The target is the ArnR1-like winged helix-turn-helix domain-containing protein of Candidatus Lokiarchaeota archaeon Loki_b32, or possibly one domain of it: MDLERLQESVERIKGIIKYICSHLRFSASEIEDNCKIARTTVNRYLKIWCNEKYIIWRKNRDSRNNSAYKEYEVTEKGLVIFSNFLSAVISI

The starting design is an 87-residue minibinder: MTPSERYVEESQKALGEKYPTARKKVPEVAKKLMEAKKRLGSSEEGLEKLEDKFFLLLGEASAEMPSSERAVFAKHMIRAMAIIRSE

Here is the predicted structure of the unmutated complex.
Amino acid sequence: MDLERLQESVERIKGIIKYICSHLRFSASEIEDNCKIARTTVNRYLKIWCNEKYIIWRKNRDSRNNSAYKEYEVTEKGLVIFSNFLSAVISI
Amino acid sequence: MTPSERYVEESQKALGEKYPTARKKVPEVAKKLMEAKKRLGSSEEGLEKLEDKFFLLLGEASAEMPSSERAVFAKHMIRAMAIIRSE
């Protein structure tokens, strides 16, 4: 039961990391939509990864609706950490 | 001895000499998780924070070992974490 729950969490975070490693620049809404993960969970991971300097962000504007959003980018440190994490969990 | 401490010893034996970096890191990471569990407690919020710490530690430790050891290390750590979480 606890192992099953933890494995589900592993699959969730693995999906997010696969997405960001293949796109390198992204928004929270892109992760939410493509990985089908609640925005609050996405924002929690993004905050943690920003704190560790695995990702950074800047303000951007959507030219079509002029709304502001955060555009995230994976750092060199983040690429190393995320790549090694994926190699550990890809076969689980 | 707690169930998680027993599992860590079993993990080290199973890893043996074949996976020396994983064998060394399993008890180190498990100790950090056990200490974090004591501070964070067993509330929903505490367990969520413990899980967040687990994923950070797993990524950091995986980056510090040969690629050949990462999968078996992760398997042992996921199981250890499940036990620590439930204690």
């Amino acid at each position: 039961m606890d192992l099953e729950r933890l494995q589900e969490s592993v699959e969730r975070i693995k999906g997010i990391i696969k997405y960001i490693c293949s796109h390198l620049r992204f928004s929270a809404s892109e992760i939410e939509d493509n990985c089908k993960i609640a925005r609050t969970t996405v924002n929690r991971y993004l905050k943690i990864w920003c704190n560790e300097k695995y990702i950074i962000w800047r303000k951007n504007r959507d030219s079509r609706n002029n709304s502001a959003y955060k555009e995230y980018e994976v750092t060199e440190k983040g690429l190393v950490i995320f790549s090694n994490f994926l190699s550990a969990v890809i076969s689980i | 001895m707690t169930p998680s401490e027993r599992y860590v010893e079993e993990s080290q034996k199973a890893l043996g000499e074949k996976y020396p970096t994983a064998r060394k890191k399993v008890p180190e990471v498990a100790k950090k998780l056990m200490e974090a569990k004591k501070r964070l407690g067993s509330s929903e919020e505490g367990l969520e924070k413990l899980e967040d710490k687990f994923f950070l530690l797993l990524g950091e430790a995986s980056a510090e070992m040969p690629s050949s050891e990462r999968a078996v290390f992760a398997k042992h750590m996921i199981r250890a974490m499940a036990i620590i979480r439930s204690e």

The site combines a hydrophobic patch (target Leu6, Val10, Ile13 and Phe85) with a flank carrying target Arg44, Ile48 and Glu52, and the target's C-terminal stretch from Asn84 to Ile92. The binder meets it with helices 3 and 4. All structures and binding outcomes here are computed predictions, with no assay behind them. Each trial makes one or more swaps in the baseline, the best design so far.

Trial 1. What does Leu56Ile do?

Result: Predicted affinity is essentially unchanged. Binder Leu56, in helix 3, lies against target Ile48 and Glu52. Isoleucine keeps those contacts and also reaches target Tyr54. The two hydrophobic side chains are the same size and seem to do the same job. The baseline keeps leucine.

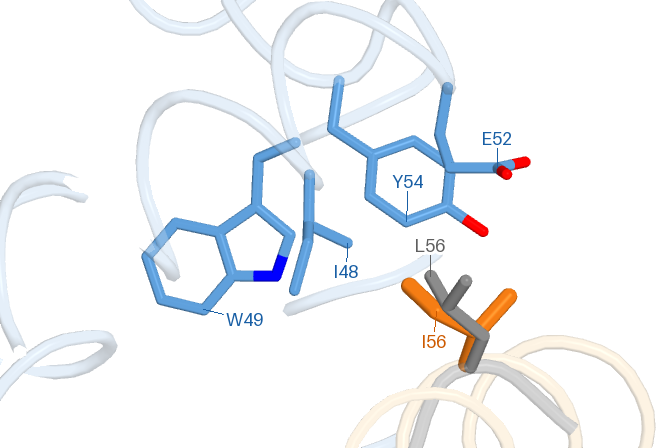
Leu56Ile beside target Ile48, Trp49, Glu52 and Tyr54, with the old side chain gray, the new one orange and the target's residues blue. Here and below, any dashes link polar atoms that lie close in one sampled model; the text goes by what most predictions agree on, which may be fewer bonds.

Trial 2. How does the design respond to Arg85Asn?

Result: Predicted binding stays about level. Binder Arg85, in helix 4, forms a salt bridge with target Asp2 but also rests against the like-charged target Arg5. Asparagine simply touches Asp2. Losing an attraction and a repulsion together may even out. The swap is not kept.

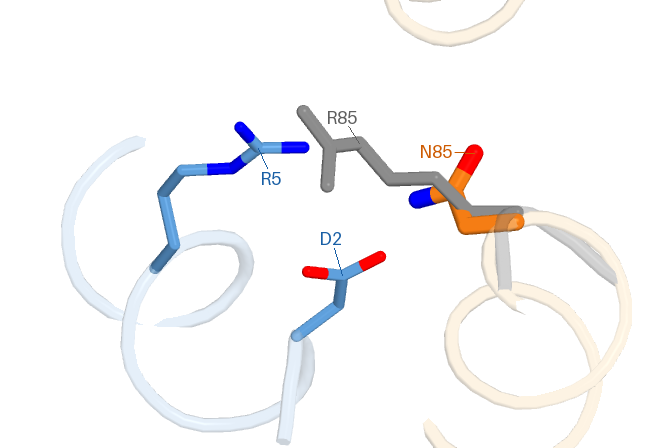
Arg85Asn with target Asp2 and Arg5.

Trial 3. What follows from Glu51Leu + Leu56Lys?

Result: The modelled interface deteriorates sharply, and the binder has no reliable placement. In the baseline's helix 3, Glu51 hydrogen-bonds to target Ser9 and touches target Leu6, while Leu56 covers target Ile48. Leucine cannot make that hydrogen bond, and lysine brings charge to a hydrophobic contact. This trial cannot divide the blame, and both swaps are dropped.

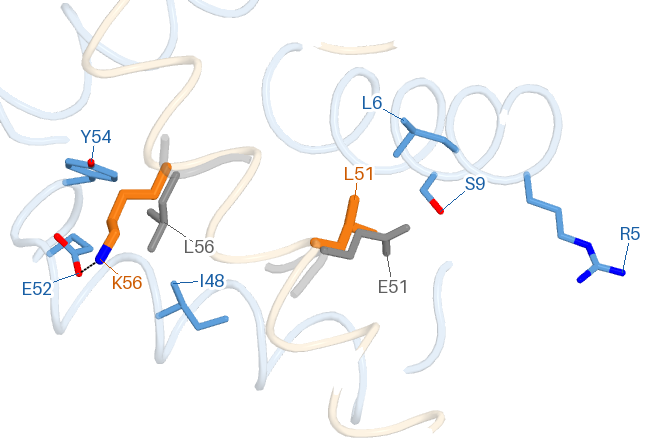
Glu51Leu + Leu56Lys with target Arg5, Leu6, Ser9, Ile48, Glu52 and Tyr54.

Trial 4. What is the effect of Met81Gln?

Result: Predicted binding is much weaker, with no dependable pose. Binder Met81, in helix 4, sits against target Leu6, as do binder Phe54 and Ile78. Glutamine is similar in length, but its amide is probably costly to bury in this hydrophobic cluster. Methionine stays.

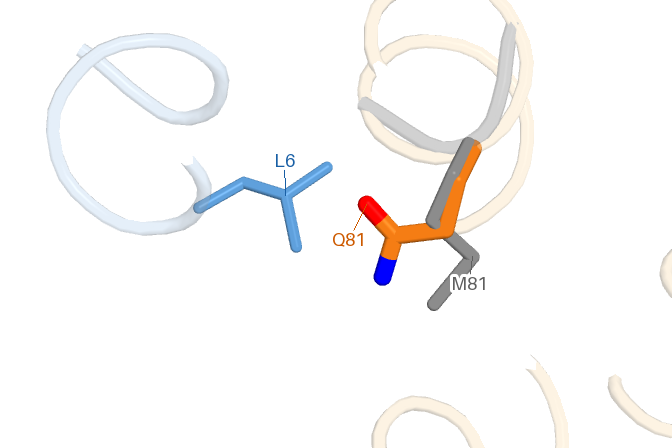
Met81Gln near target Leu6, with the variant laid onto the earlier design's pose.

Trial 5. How does Leu47Asn fare?

Result: Predicted affinity increases greatly. Neither leucine nor asparagine at this helix 3 position makes steady contact with the target, and elsewhere binder Arg85 stops resting against target Arg5. The contacts do not explain so large a gain, though an indirect effect on how helix 3 sits is possible. Asn47 enters the baseline.

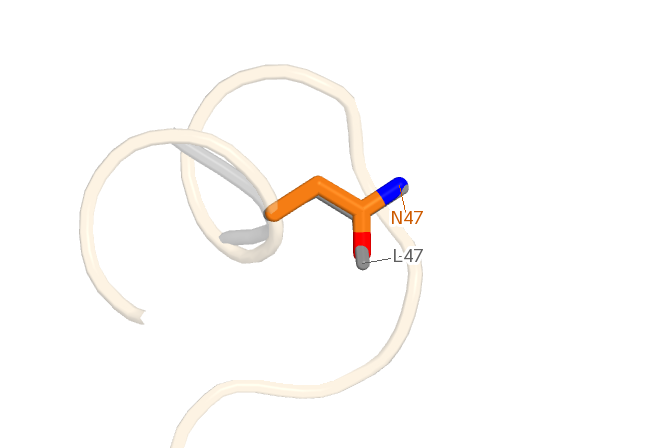
Leu47Asn, with no target residue close enough to be drawn.

Trial 6. What happens with Ser62Leu?

Result: The modelled interface improves. Binder Ser62, in helix 3, touches target Asn84, whereas leucine lies against target Phe85 and Ala88. Binder Phe55 also gains contact with target Leu6, while binder Ala63 lets go of target Asn84 and binder Arg70 of target Ser87. The added hydrophobic packing appears to outweigh those losses. Leu62 is carried forward.

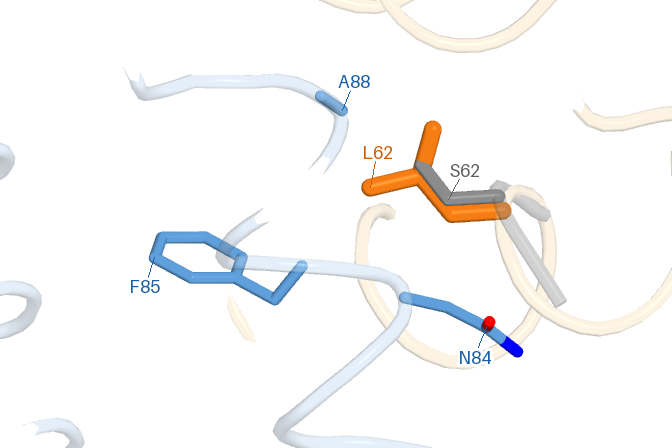
Ser62Leu with target Asn84, Phe85 and Ala88.

Trial 7. What comes of Glu48Ile + Ala71Thr?

Result: The variant is a better predicted binder. In helix 3, binder position 48 gives up its salt bridge with target Arg44, but isoleucine still leans on that residue. In helix 4, Ala71 only grazes target Ala88 and Ile92, while threonine's hydroxyl allows a hydrogen bond to the Ala88 backbone. Binder Lys75 also comes to rest on target Ile92. Neither swap can be credited alone, and both join the baseline.

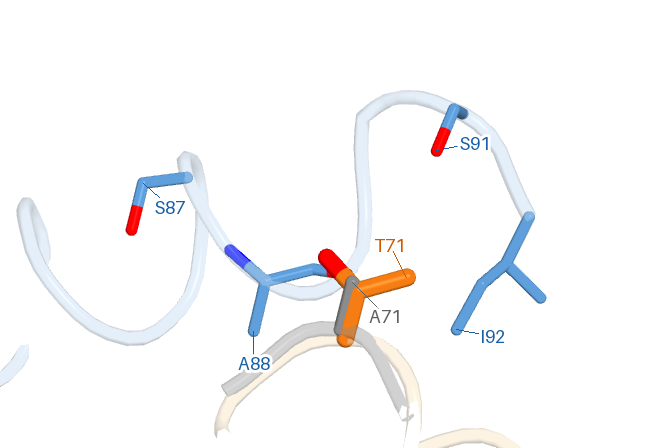
Ala71Thr with target Ser87, Ala88, Ser91 and Ile92.

Trial 8. What does Asp52Tyr do?

Result: Predicted affinity decreases steeply. Binder Asp52, in helix 3, forms a salt bridge with target Arg44 and touches target Ile48. Tyrosine contacts both, plus target Tyr45, but has no charge to offer. Binder Arg79 picks up target Leu3, while binder Phe55 loses target Leu6 and binder Ser86 loses target Asp2. The ring's extra packing apparently cannot replace a short, charged partner for Arg44. The baseline keeps aspartate.

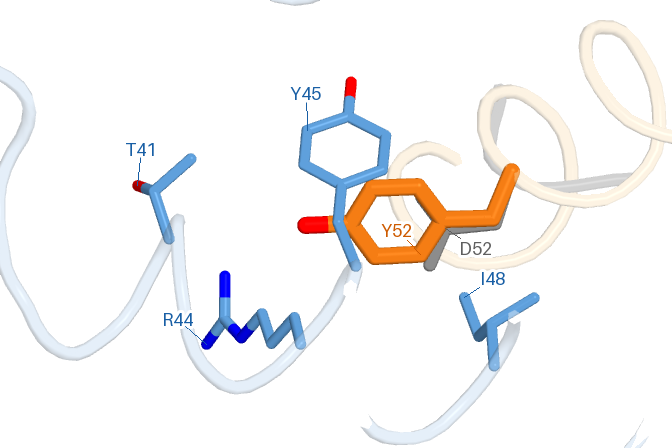
Asp52Tyr with target Thr41, Arg44, Tyr45 and Ile48.

Trial 9. What is the outcome of Arg70Glu?

Result: Predicted binding hardly moves. Binder Arg70, in helix 4, hydrogen-bonds to target Asn84 and touches target Ala88. Glutamate keeps the Ala88 contact and bonds to target Ser87 instead, while binder Ser86 loses target Asp2. These neighbours of position 70 are uncharged, which may be why reversing its charge is tolerated. Arginine remains.

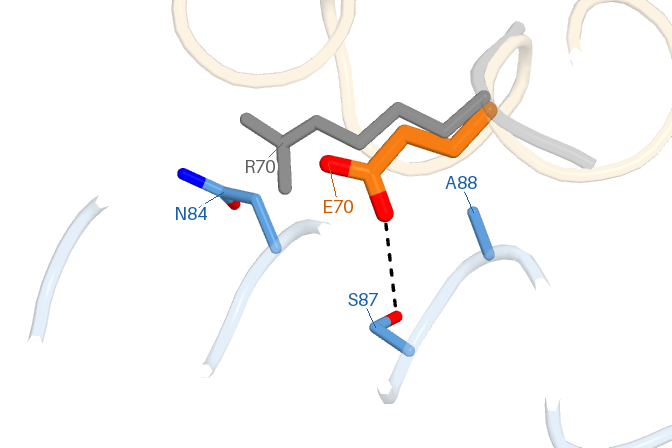
Arg70Glu with target Asn84, Ser87 and Ala88.

Trial 10. How does Asp52Met compare with the baseline?

Result: It is a far poorer predicted binder, and its pose is uncertain. Methionine could in principle suit target Ile48, but it cannot form aspartate's salt bridge with target Arg44. Since a flexible side chain also fares badly, the trouble with tyrosine was probably more than its rigid ring. The swap is discarded.

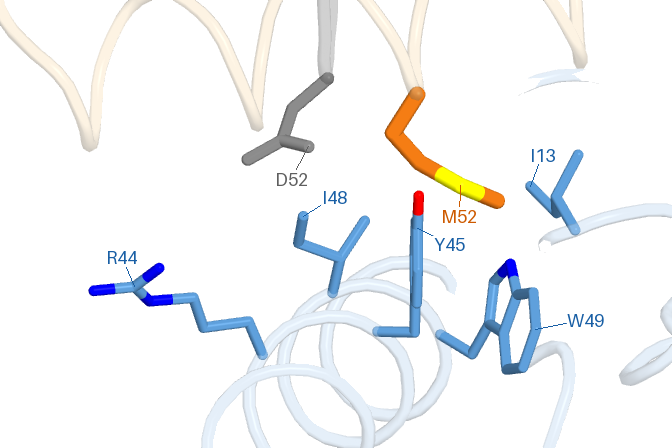
Asp52Met with target Ile13, Arg44, Tyr45, Ile48 and Trp49.

Trial 11. What about Ala63Gly?

Result: The modelled interface is about as good as before. Binder Ala63, in helix 3, only brushes target Ile81 and Asn84. Glycine still skims Asn84, and neighbouring binder Leu62 gains contact with it. The alanine methyl group seems to contribute little. The baseline is unchanged.

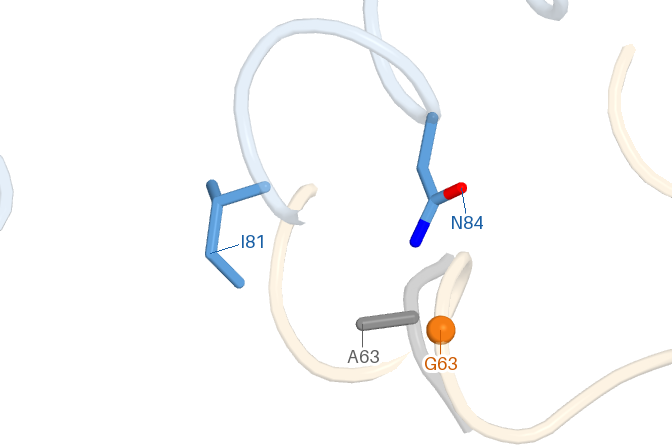
Ala63Gly with target Ile81 and Asn84.

Trial 12. What does Glu51Leu do on its own?

Result: The swap is expected to hurt badly. Leucine touches target Ser9 but loses glutamate's hydrogen bond to it and the contact with target Leu6. Binder Phe54 and Phe55 also lose Leu6, and binder Ser86 loses target Asp2, although binder Thr71 gains target Ile92. The hydrogen bond may help seat helix 3 over the hydrophobic patch. This swap could therefore account for trial 3, leaving the effect of Leu56Lys unknown. Glutamate stays.

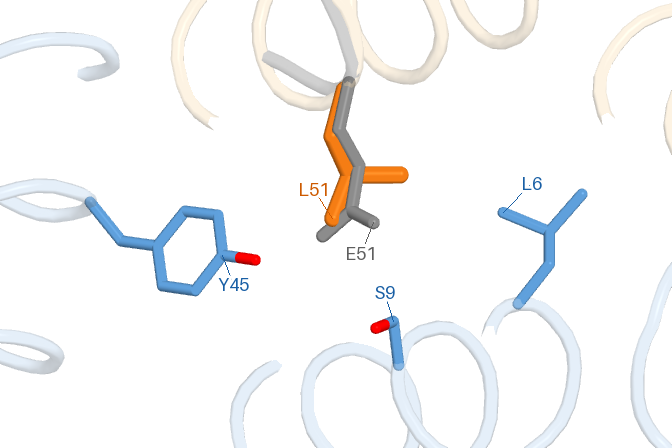
Glu51Leu with target Leu6, Ser9 and Tyr45.

Trial 13. How does the design respond to Asp52His?

Result: Predicted binding is far weaker, and no trustworthy pose emerges. Histidine is polar but lacks the negative charge that pairs aspartate with target Arg44. Tyrosine, methionine and histidine all remove that charge and add bulk beside target Ile48, so either change may matter. Asp52 is retained.

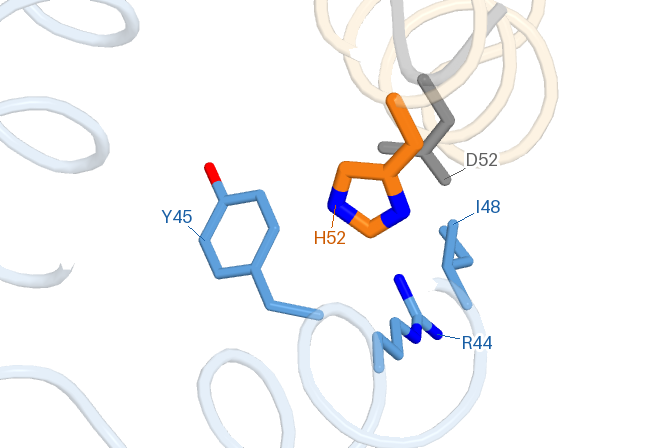
Asp52His with target Arg44, Tyr45 and Ile48.

Trial 14. What follows from Phe54Leu + Leu58Glu?

Result: Predicted affinity decreases drastically, and the binder's position is unresolved. In the baseline's helix 3, Phe54 covers target Leu6 and Leu58 meets target Phe85. One swap shrinks a hydrophobic side chain, and the other sets a charge against an aromatic ring. Either could be responsible, and neither is kept.

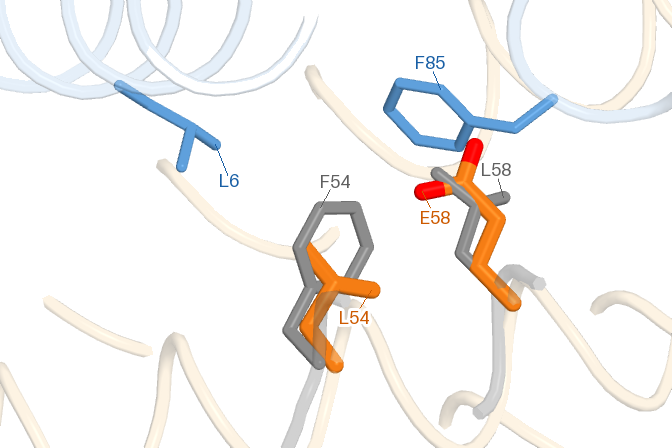
Phe54Leu + Leu58Glu near target Leu6 and Phe85, with the variant laid onto the earlier design's pose.

Trial 15. What is the effect of Phe55Met?

Result: The modelled interface deteriorates greatly. Binder Phe55, in helix 3, spans target Leu6, Ser9, Val10, Ile13 and Phe85. Methionine keeps Ser9, Val10 and Ile13 but misses Leu6 and Phe85, and a new contact between binder Arg79 and target Leu3 does not compensate. A slim hydrophobic chain seems unable to fill the space as a broad ring does. Phenylalanine stays.

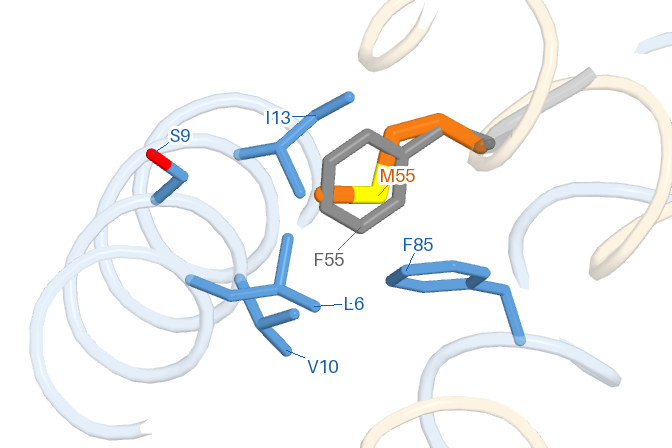
Phe55Met with target Leu6, Ser9, Val10, Ile13 and Phe85.

Trial 16. How does Arg70Tyr fare?

Result: Predicted affinity holds roughly steady. Like arginine, tyrosine hydrogen-bonds to target Asn84 and touches target Ala88, and it adds contact with target Ser87. Binder Leu62 trades target Phe85 for Asn84. Position 70 thus seems to accept quite different side chains that can hydrogen-bond. The baseline keeps arginine.

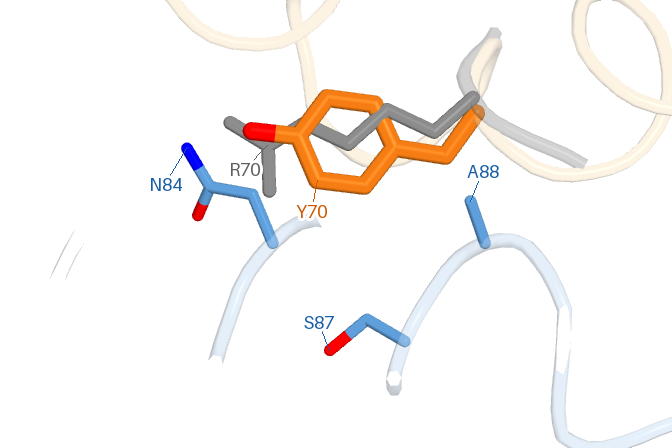
Arg70Tyr with target Asn84, Ser87 and Ala88.

Trial 17. What happens with Phe55Gln?

Result: This is a much poorer predicted binder, without a convincing pose. Glutamine removes the ring that spans target Leu6, Val10, Ile13 and Phe85, and offers that hydrophobic patch a polar amide. Together with the methionine result, this suggests a need for both breadth and hydrophobicity. The swap is dropped.

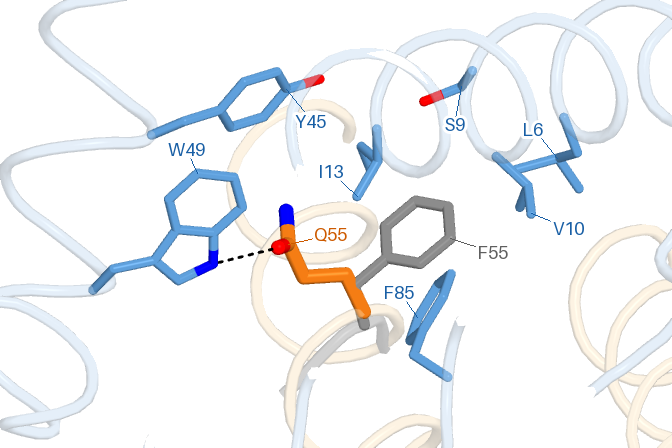
Phe55Gln with target Leu6, Ser9, Val10, Ile13, Tyr45, Trp49 and Phe85.

The best design overall is the baseline from trial 7, carrying Leu47Asn + Glu48Ile + Ser62Leu + Ala71Thr. Its predicted binding is far stronger than the starting design's, and its interface is modelled with confidence.

Its sequence is: MTPSERYVEESQKALGEKYPTARKKVPEVAKKLMEAKKRLGSSEEGNIKLEDKFFLLLGEALAEMPSSERTVFAKHMIRAMAIIRSE

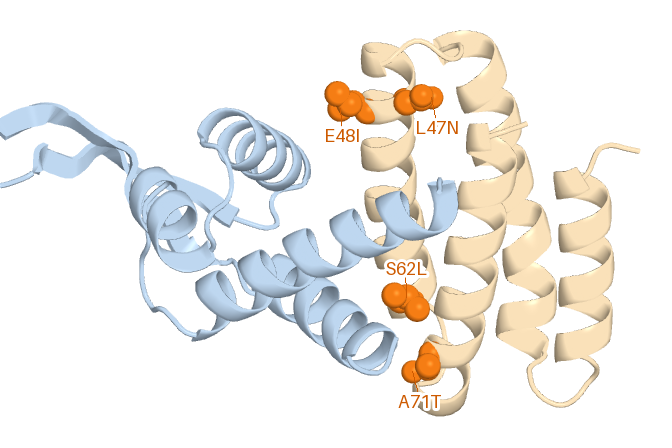
The final complex, with the target pale blue, the binder pale orange and the side chains that differ from the start as orange spheres.

For this target, the predictions favor close hydrophobic cover of its Leu6, Val10, Ile13 and Phe85. On the binder, that means an aromatic ring at 55, methionine at 81 and leucine at 62, supported by Phe54, Leu58 and Ile78, whose individual roles are untested. They also favor specific polar partners: binder Glu51 for target Ser9, and the short, acidic binder Asp52 for target Arg44. Binder Asn47 is favored for reasons the contacts leave open, and binder Ile48 and Thr71 are supported only as a pair.

Binder positions 56, 63, 70 and 85 tolerate the single swaps tried, with no predicted gain. The predictions argue against polar side chains at binder 55 or 81, a slimmer one at 55, changing Phe54 and Leu58 together to leucine and glutamate, and trading Glu51 or Asp52 for uncharged side chains.